# Side-chain swaps in an antibody against a bacteriocin

The starting design is an antibody Fv, modelled against the loops and strands of a lactococcin 972 family bacteriocin from an unclassified Frigoribacterium.

Starting design: VH: QVQLQESGPGLVKPSQTLSLTCSFSGFSLTDSTDGIGWIRQPSGKGLEWLAYIWGDGYINYNPSLKSRLTISKDTSKNQVSLKITSVTAADTAVYFCARNYKGRIDYWGQGTLVTVSS VL: DIQMTQSTSSLSASVGDRVTITCRASQRVGIALAWYQQKPGKAVKLLIYYASSLQSGVPSRFSGSGSGTDYTLTISSLQQEDFATYFCQQNNHNRWTFGQGTKLEIK

Target, possibly one domain of the protein: MKILSRFTTGAVALALLATGTTAANAETLSATEGTTVEHGSVAVQPETEATTTSRDGRSLVVESSWTYGTKPRLYSNYFHRSRWHGSSVKTNAGRITQSANTRPGQWSYAYGIATPGRVDFAYYRITS

Folding the sequences together gives this model.
């Protein structure tokens, strides 16, 4: 329950937003936590990396891009041009690190420690 | 159709607050995909990003200048304002406002020169 | 912060030349890379976004390429109106940083 709640609410994003806002601005920038609408997952094999890119069929403009791998560390980075999104990694031992909820047109970043010789996991999520 | 126009004081004395206004048309600053921000260029030098404010009210500041910057919007007037406190000669630059649309800085104003001089 | 380096500050060329301008990032920026054209007294113009996508209304002689840290803007056949300063820009990690510019001058 608590791991799933942190995974879906973007706990890392809240901490990042809280530290990025100055007291001089009076309002704390509200973390816009979206509910996951779509997601993808992959088992990350040791010593691998991959990129999956979706493009508009007519213009060939990138719609989304997902990169993940183990070098120099476990990572899952995700981009979507028009939708709020995020990414996360989970180690073989089950430790989860999530990106902040990420604005359209920007990359999300999630990093962990790759498990030598073992399968780890990478995820992306669409939150709007 | 999208247009942005900066207005500013031209001349500001050191230690004062520099106030800039961006008036825009051709879109509404209400969507999270849309932002308006400020970028400056000192004479003969490169571009330096200052801040963005987004349609959903989110704000990004350049951390190196954050303590001196305040950005705000007035969506009823289609305006975005920037204040820079405690200016010095290092703040002399051409100031641009620009739209960030889905990660693209696709429309820029013509720029307004601000000189900080005693 | 991710620094963007344009190693050439100025470049001379003739109308009709193929011109390549390079940009290097201090860290990976992926597709979060754009190119802009600046002329004195004019609004800055977006040329290329997402590393290689052509902005609407920009002539097809402009193209962008690269991934990771090394990027290029190419003008396949230089026109009179292309003499300007060109900047690359990245937007990873909620930071917008620009290269220092490459001025393209008529020979």
């Amino acid at each position: 329950m608590k791991i799933l709640s942190r995974f879906t609410t973007g706990a890392v994003a809240l901490a990042l937003l809280a530290t990025g806002t100055t007291a001089a601005n009076a309002e704390t920038l509200s973390a816009t936590e979206g509910t996951t609408v779509e997601h993808g997952s992959v088992a990350v094999q040791p010593e691998t990396e991959a990129t999956t890119t979706s493009r508009d069929g007519r213009s060939l403009v990138v719609e989304s891009s997902w990169t993940y791998g183990t070098k120099p560390r476990l990572y899952s980075n995700y981009f979507h041009r028009s939708r709020w999104h995020g990414s996360s990694v989970k180690t073989n031992a089950g430790r989860i690190t999530q990106s902040a909820n990420t604005r359209p047109g920007q990359w999300s970043y999630a990093y962990g420690i790759a498990t030598p010789g073992r399968v780890d996991f990478a995820y992306y999520r669409i939150t709007s | 159709q999208v247009q942005l126009q900066e207005s500013g004081p031209g001349l500001v004395k050191p230690s004062q607050t520099l106030s800039l206004t961006c008036s825009f048309s051709g879109f509404s600053l209400t969507d999270s995909t849309d932002g308006i921000g400020w970028i400056r260029q000192p004479s003969g030098k490169g571009l330096e990003w200052l801040a963005y404010i987004w349609g959903d009210g989110y704000i990004n500041y350049n951390p190196s200048l954050k303590s001196r910057l305040t950005i705000s919007k007035d969506t009823s007037k289609n305006q975005v304002s920037l204040k820079i406190t405690s200016v010095t000669a290092a703040d002399t630059a051409v100031y641009f406002c620009a739209r960030n649309y889905k990660g693209r800085i696709d429309y820029w104003g013509q720029g307004t020169l601000v000189t900080v001089s005693s | 912060d991710i620094q963007m380096t344009q190693s050439t500050s100025s470049l001379s060329a003739s109308v009709g030349d193929r011109v390549t301008i390079t940009c290097r990032a201090s860290q990976r920026v992926g597709i979060a890379l754009a190119w802009y054209q600046q002329k004195p007294g004019k609004a800055v113009k977006l040329l290329i976004y997402y590393a290689s996508s052509l902005q609407s209304g920009v002539p097809s002689r402009f193209s962008g390429s690269g991934s990771g840290t090394d990027y290029t803007l190419t003008i396949s056949s230089l026109q009179q109106e292309d003499f300007a300063t060109y900047f690359c820009q990245q937007n990873n990690h909620n930071r917008w940083t620009f290269g220092q510019g490459t001025k393209l001058e008529i020979k």

Binder residues are marked VH or VL and numbered sequentially along each chain. The first two VH loops meet target W84, R103 and P104, while VL lies against target V61, V62, F79, R81, W107 and Y109. Every structure and change in binding here is computed, not measured.

## 1. VH S32R

VH S32, in CDR-H1, rests against target W84, hydrogen-bonds to it and makes a backbone hydrogen bond with target R103. True or false: VH S32R is predicted to outperform the starting design in binding the target.

Prediction: False, it would underperform badly. No reliable pose emerges, but a long, positive side chain may fit poorly beside target R103.

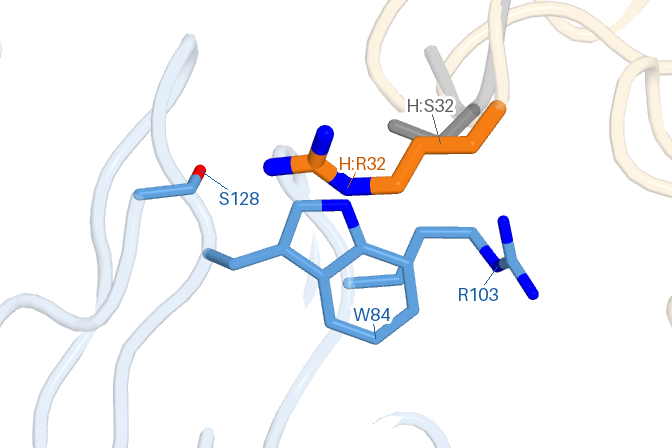
VH S32R is overlaid on the earlier pose near target W84 and R103, with the old side chain gray, the new one orange and target residues blue. Here and below, any dashes link polar atoms that lie close in one sampled model; the discussion ignores those that don't recur across predictions.

## 2. VH S32R and VH K102R

VH S32 touches target W84 and R103, while VH K102, in CDR-H3, sits near the similarly charged target R81. Does swapping both for arginine make the modelled binder stickier?

Prediction: No, less sticky. Its placement is uncertain, so new contacts cannot be read, and the starting design remains the current lead.

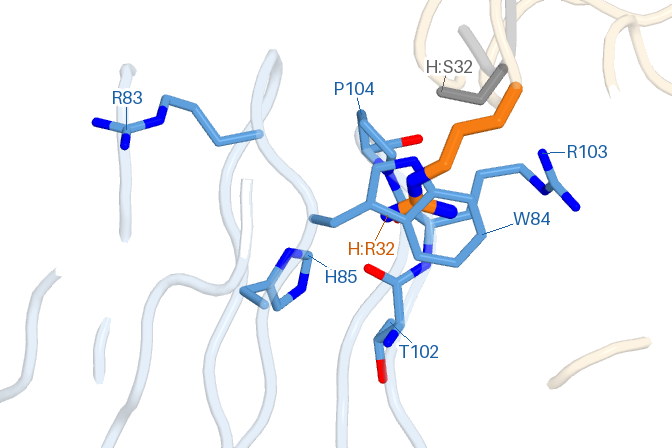
VH S32R is overlaid on the earlier pose beside target W84, R103 and P104.

## 3. VH S32R and VL G30V

VL G30, in CDR-L1, has no steady target contact, unlike VH S32 against target W84. Would ordering VH S32R with VL G30V give me a better predicted binder than I have now?

Prediction: No, a much worse binder, with no dependable pose. The valine does not rescue a design carrying VH R32.

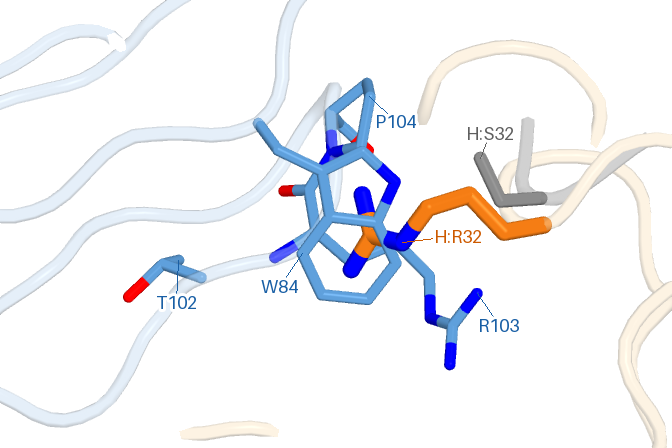
VH S32R is laid onto the earlier pose among target W84, T102, R103 and P104.

## 4. VH K102N

VH K102 holds its positive charge near target R81, and asparagine is shorter and neutral. True or false: VH K102N is expected to outperform the current lead.

Prediction: False, it would fall far behind. The binder cannot be placed with confidence. The side chain's reach may matter more than any relief from charge repulsion.

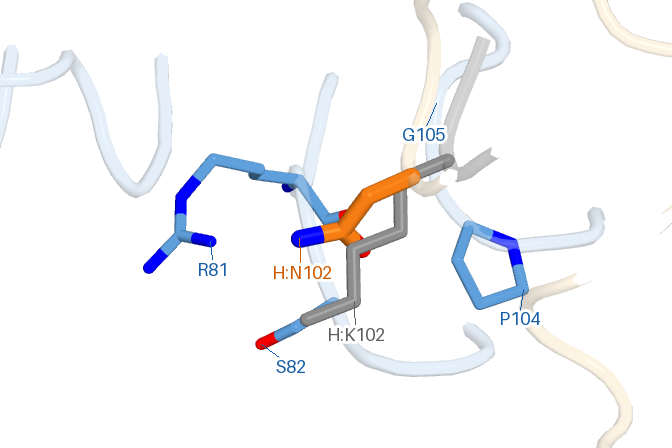
VH K102N is shown with target R81, S82, P104 and G105.

## 5. VH K102R and VL G30V

VH K102 neighbors target R81, and VL G30 makes no lasting contact. Do VH K102R and VL G30V make the modelled binder stickier?

Prediction: Yes, stickier, and both swaps enter the current lead. VH R102 stays near target R81 and now presses against target S82. VL V30 lies against target W107 and forms a backbone hydrogen bond with it. Added contact at both sites plausibly helps, though neither swap is tested alone.

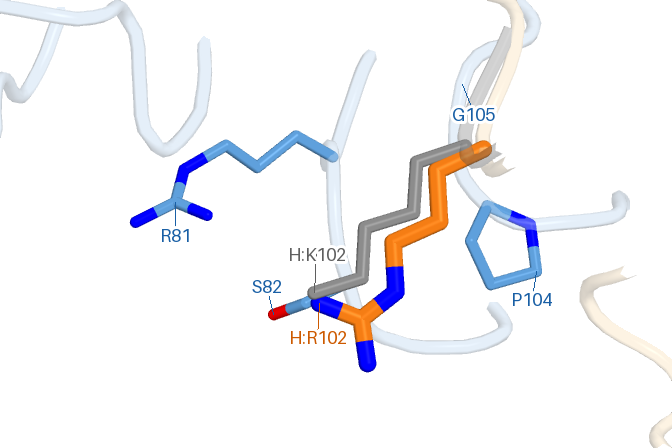
VH K102R appears beside target R81 and S82.

## 6. VH R104Y

VH R104, in CDR-H3, has no consistent partner on the target. Would ordering VH R104Y give me a better predicted binder?

Prediction: Yes, a better binder, and the swap is carried forward. The tyrosine only grazes target R81, so contacts explain little. It may help by removing a positive charge near that arginine while its ring supports the loop.

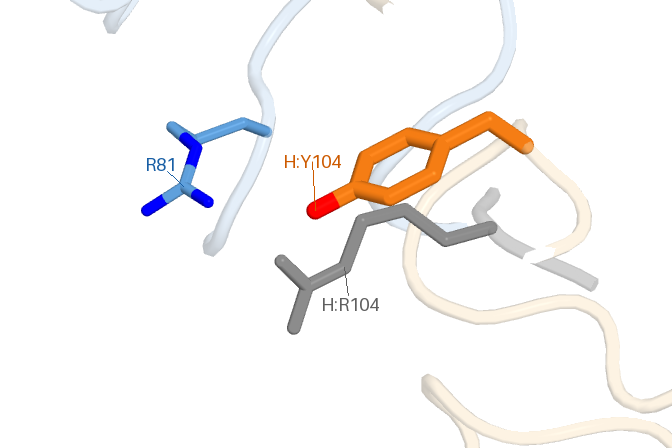
VH R104Y is shown with target R81.

## 7. VH G103I and VL N92D

VH G103, in CDR-H3, just brushes target G105, and VL N92, in CDR-L3, hydrogen-bonds to target Y109. True or false: VH G103I with VL N92D is predicted to outperform the current lead.

Prediction: False, it would do far worse, and its pose is unresolved. Isoleucine might crowd the loop, or aspartate might upset the hydrogen bond. The pair cannot separate these possibilities.

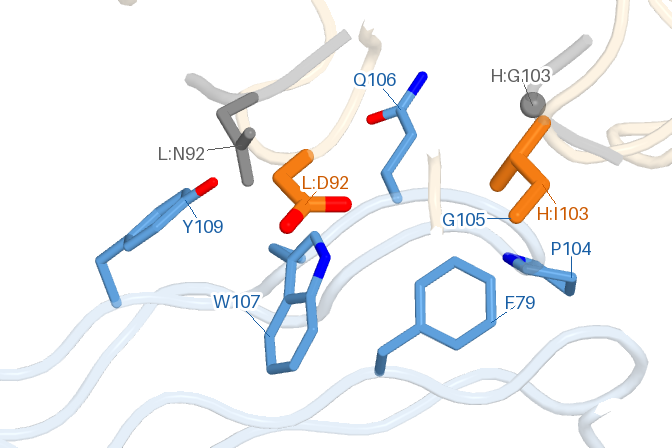
VH G103I and VL N92D are overlaid on the earlier pose near target G105, W107 and Y109.

## 8. VH Y104L

VH Y104 makes only glancing contact with target R81. Is VH Y104L expected to make this binder stickier?

Prediction: No, much less sticky. Leucine has no steady target contact, and the hydrogen bonds from VL V30 to target W107 and VL N92 to target Y109 disappear. New packing of VL I31 on target S65 and VL N94 on target Q106 does not compensate. These distant changes suggest that the tyrosine helps set how the Fv sits.

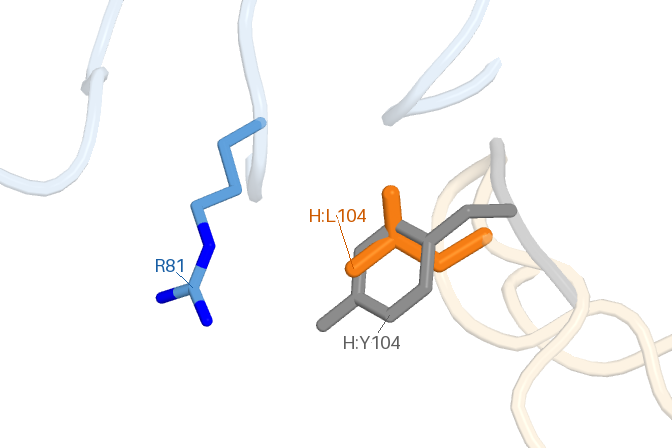
VH Y104L appears with target R81.

## 9. VH W54F and VL H93F

VH W54, in CDR-H2, lies against target R103. VL H93, in CDR-L3, rests on target Y109 and makes a backbone hydrogen bond with it. Would ordering phenylalanine at both give me a better predicted binder?

Prediction: No, a roughly equivalent binder, so the current lead stays. Both phenylalanines preserve the old contacts, suggesting that other aromatic rings can serve here. VH Y52 gains a hydrogen bond to target Q106, while VL N94 packs against that residue and hydrogen-bonds to the backbone of target W107, all without clear benefit.

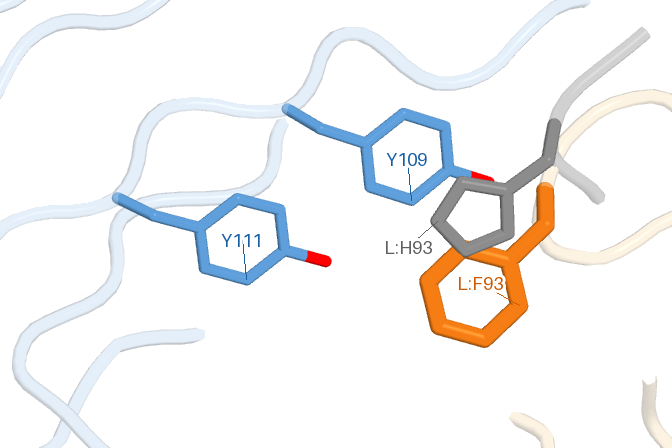
VL H93F is shown beside target Y109 and Y111.

## 10. VL N94L

In the current lead, VL N94 of CDR-L3 scarcely reaches target Q106. True or false: VL N94L is predicted to bind the target better.

Prediction: False, it would underperform by a wide margin, with no trustworthy pose. So faint a contact does not explain the loss, though asparagine may help shape the loop.

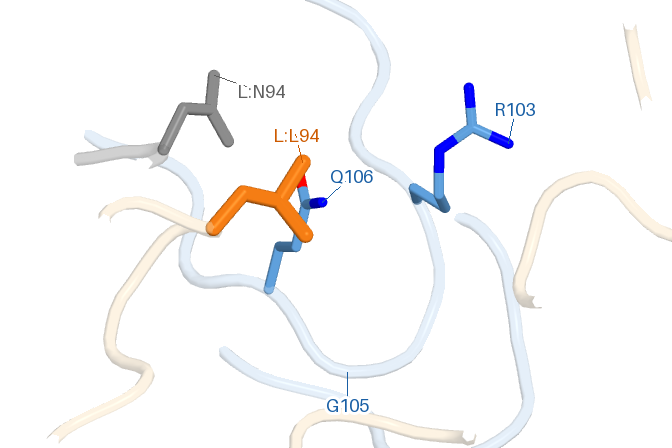
VL N94L is laid onto the earlier pose near target R103, G105 and Q106.

## 11. VH S32Q and VH R102K

VH S32 engages target W84 and R103, and VH R102 now lies against both target R81 and S82. Do VH S32Q and VH R102K make the modelled binder stickier?

Prediction: No, far less sticky. Glutamine keeps the serine's contacts, but lysine retains only target R81, and VL V30 loses its backbone hydrogen bond to target W107. That suggests a role for the arginine, although glutamine's extra bulk could also contribute.

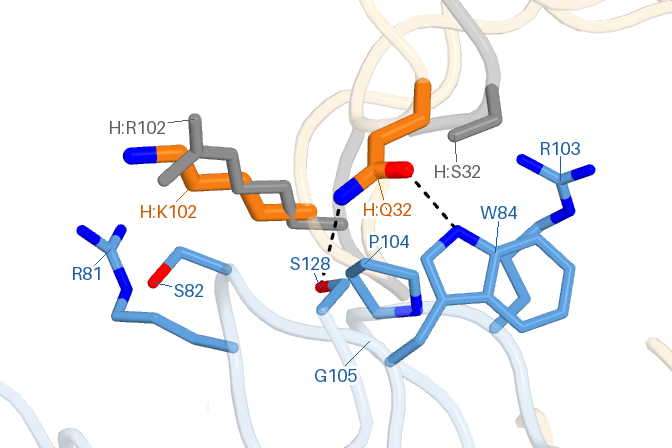
VH S32Q and VH R102K appear with target R81, S82, W84 and R103.

## 12. VH W54L

VH W54 sets its broad ring system against target R103. Would ordering VH W54L give me a better predicted binder than I have now?

Prediction: No, a far worse binder, whose position on the target is uncertain. Leucine is hydrophobic but lacks the flat face shared by tryptophan and phenylalanine, which probably suits arginine's charged group.

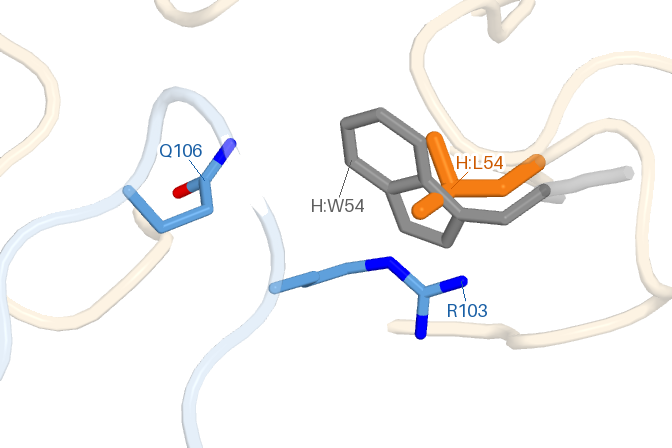
VH W54L is shown with target R103 and Q106.

## 13. VH W54Q

Glutamine would put a polar amide where VH W54 meets target R103. True or false: VH W54Q is expected to outperform the current lead.

Prediction: False, it would trail far behind, and no clear pose forms. Polarity seems no better a substitute than hydrophobic bulk, which strengthens the case for a cation–π interaction.

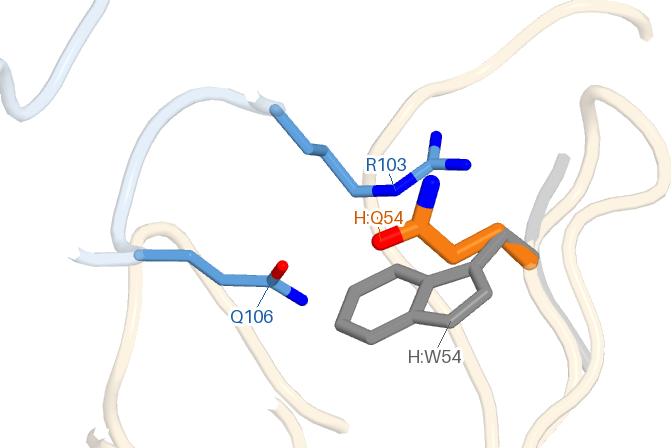
VH W54Q appears beside target R103 and Q106.

## 14. VL Y50E

VL Y50, in CDR-L2, nestles against target V61, F79 and R81. Is VL Y50E predicted to make this binder stickier?

Prediction: No, much less sticky, and its contacts cannot be assigned. Glutamate could in principle pair with target R81, but it probably cannot replace a ring against the nonpolar target V61 and F79.

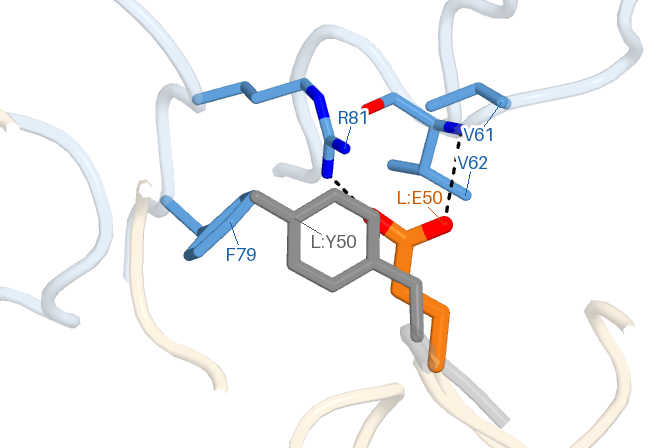
VL Y50E is shown among target V61, V62, F79 and R81.

## 15. VH R102N

VH R102 leans on target S82 and, despite their shared charge, target R81. Would ordering VH R102N give me a better predicted binder?

Prediction: No, a much worse binder, lacking a reliable pose. As in step 4, asparagine removes the charge but may be too short to span this part of the interface.

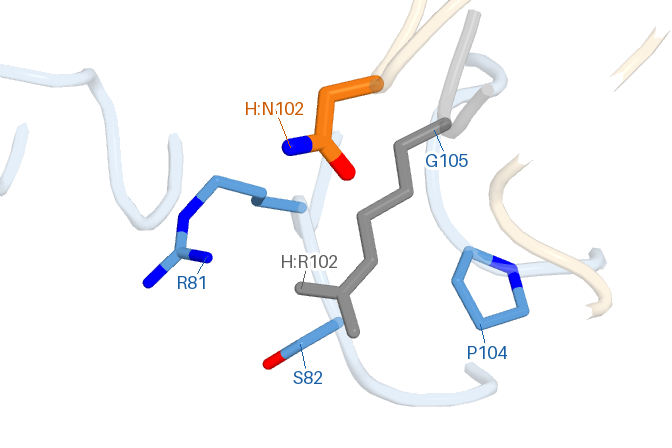
VH R102N appears with target R81 and S82.

## 16. VH G103L

VH G103 lightly touches target G105. True or false: VH G103L is predicted to outperform the current lead.

Prediction: False, it would underperform heavily, with no settled placement. Like step 7, this suggests that the loop needs glycine's small size or backbone freedom.

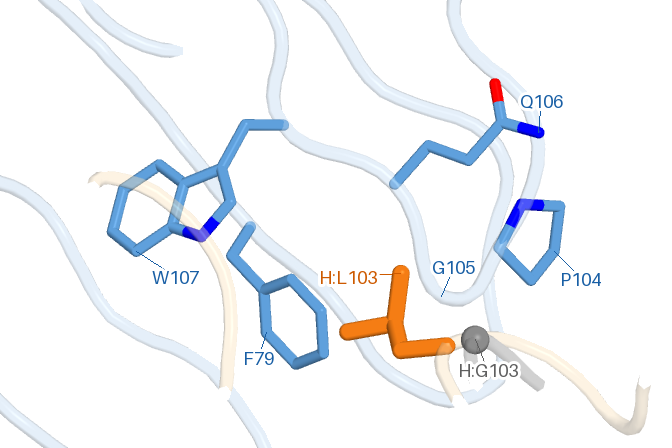
VH G103L is overlaid on the earlier pose near target F79, G105 and W107.

## What this target wants from a binder

The best design overall comes from step 6. It carries VH K102R, VH R104Y and VL G30V, has a confidently modelled interface, and is predicted to bind far better than the start.

Final design: VH: QVQLQESGPGLVKPSQTLSLTCSFSGFSLTDSTDGIGWIRQPSGKGLEWLAYIWGDGYINYNPSLKSRLTISKDTSKNQVSLKITSVTAADTAVYFCARNYRGYIDYWGQGTLVTVSS VL: DIQMTQSTSSLSASVGDRVTITCRASQRVVIALAWYQQKPGKAVKLLIYYASSLQSGVPSRFSGSGSGTDYTLTISSLQQEDFATYFCQQNNHNRWTFGQGTKLEIK

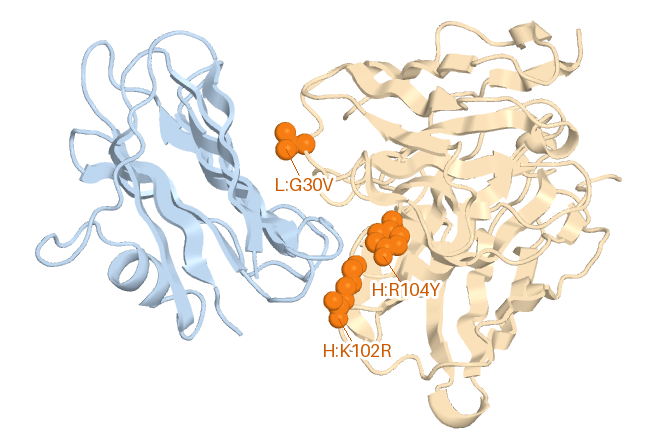
The final complex shows the target in pale blue, the binder in pale orange and the side chains that differ from the start as orange spheres.

The predictions favor aromatic rings at VH 54 against target R103, at VL 50 against target V61, F79 and R81, and apparently at VL 93 against target Y109. They favor arginine at VH 102, reaching target R81 and S82, together with valine at VL 30 against target W107. Tyrosine is preferred at VH 104 despite its slight contact, and serine remains the best option tried at VH 32.

The modelled interface also includes the salt bridge from VH D56 to target R103 and packing by VH T33, VL I31 and VL Y49, none of them tested. VL N92, which hydrogen-bonds to target Y109, is changed only in a pair.

The predictions disfavor arginine at VH 32, asparagine at VH 102, bulky replacements for VH G103, leucine at VL 94, and the tested swaps that remove a ring from VH 54, VH 104 or VL 50. Neither a nearby like charge nor a faint contact is enough to mark a residue as safe to replace.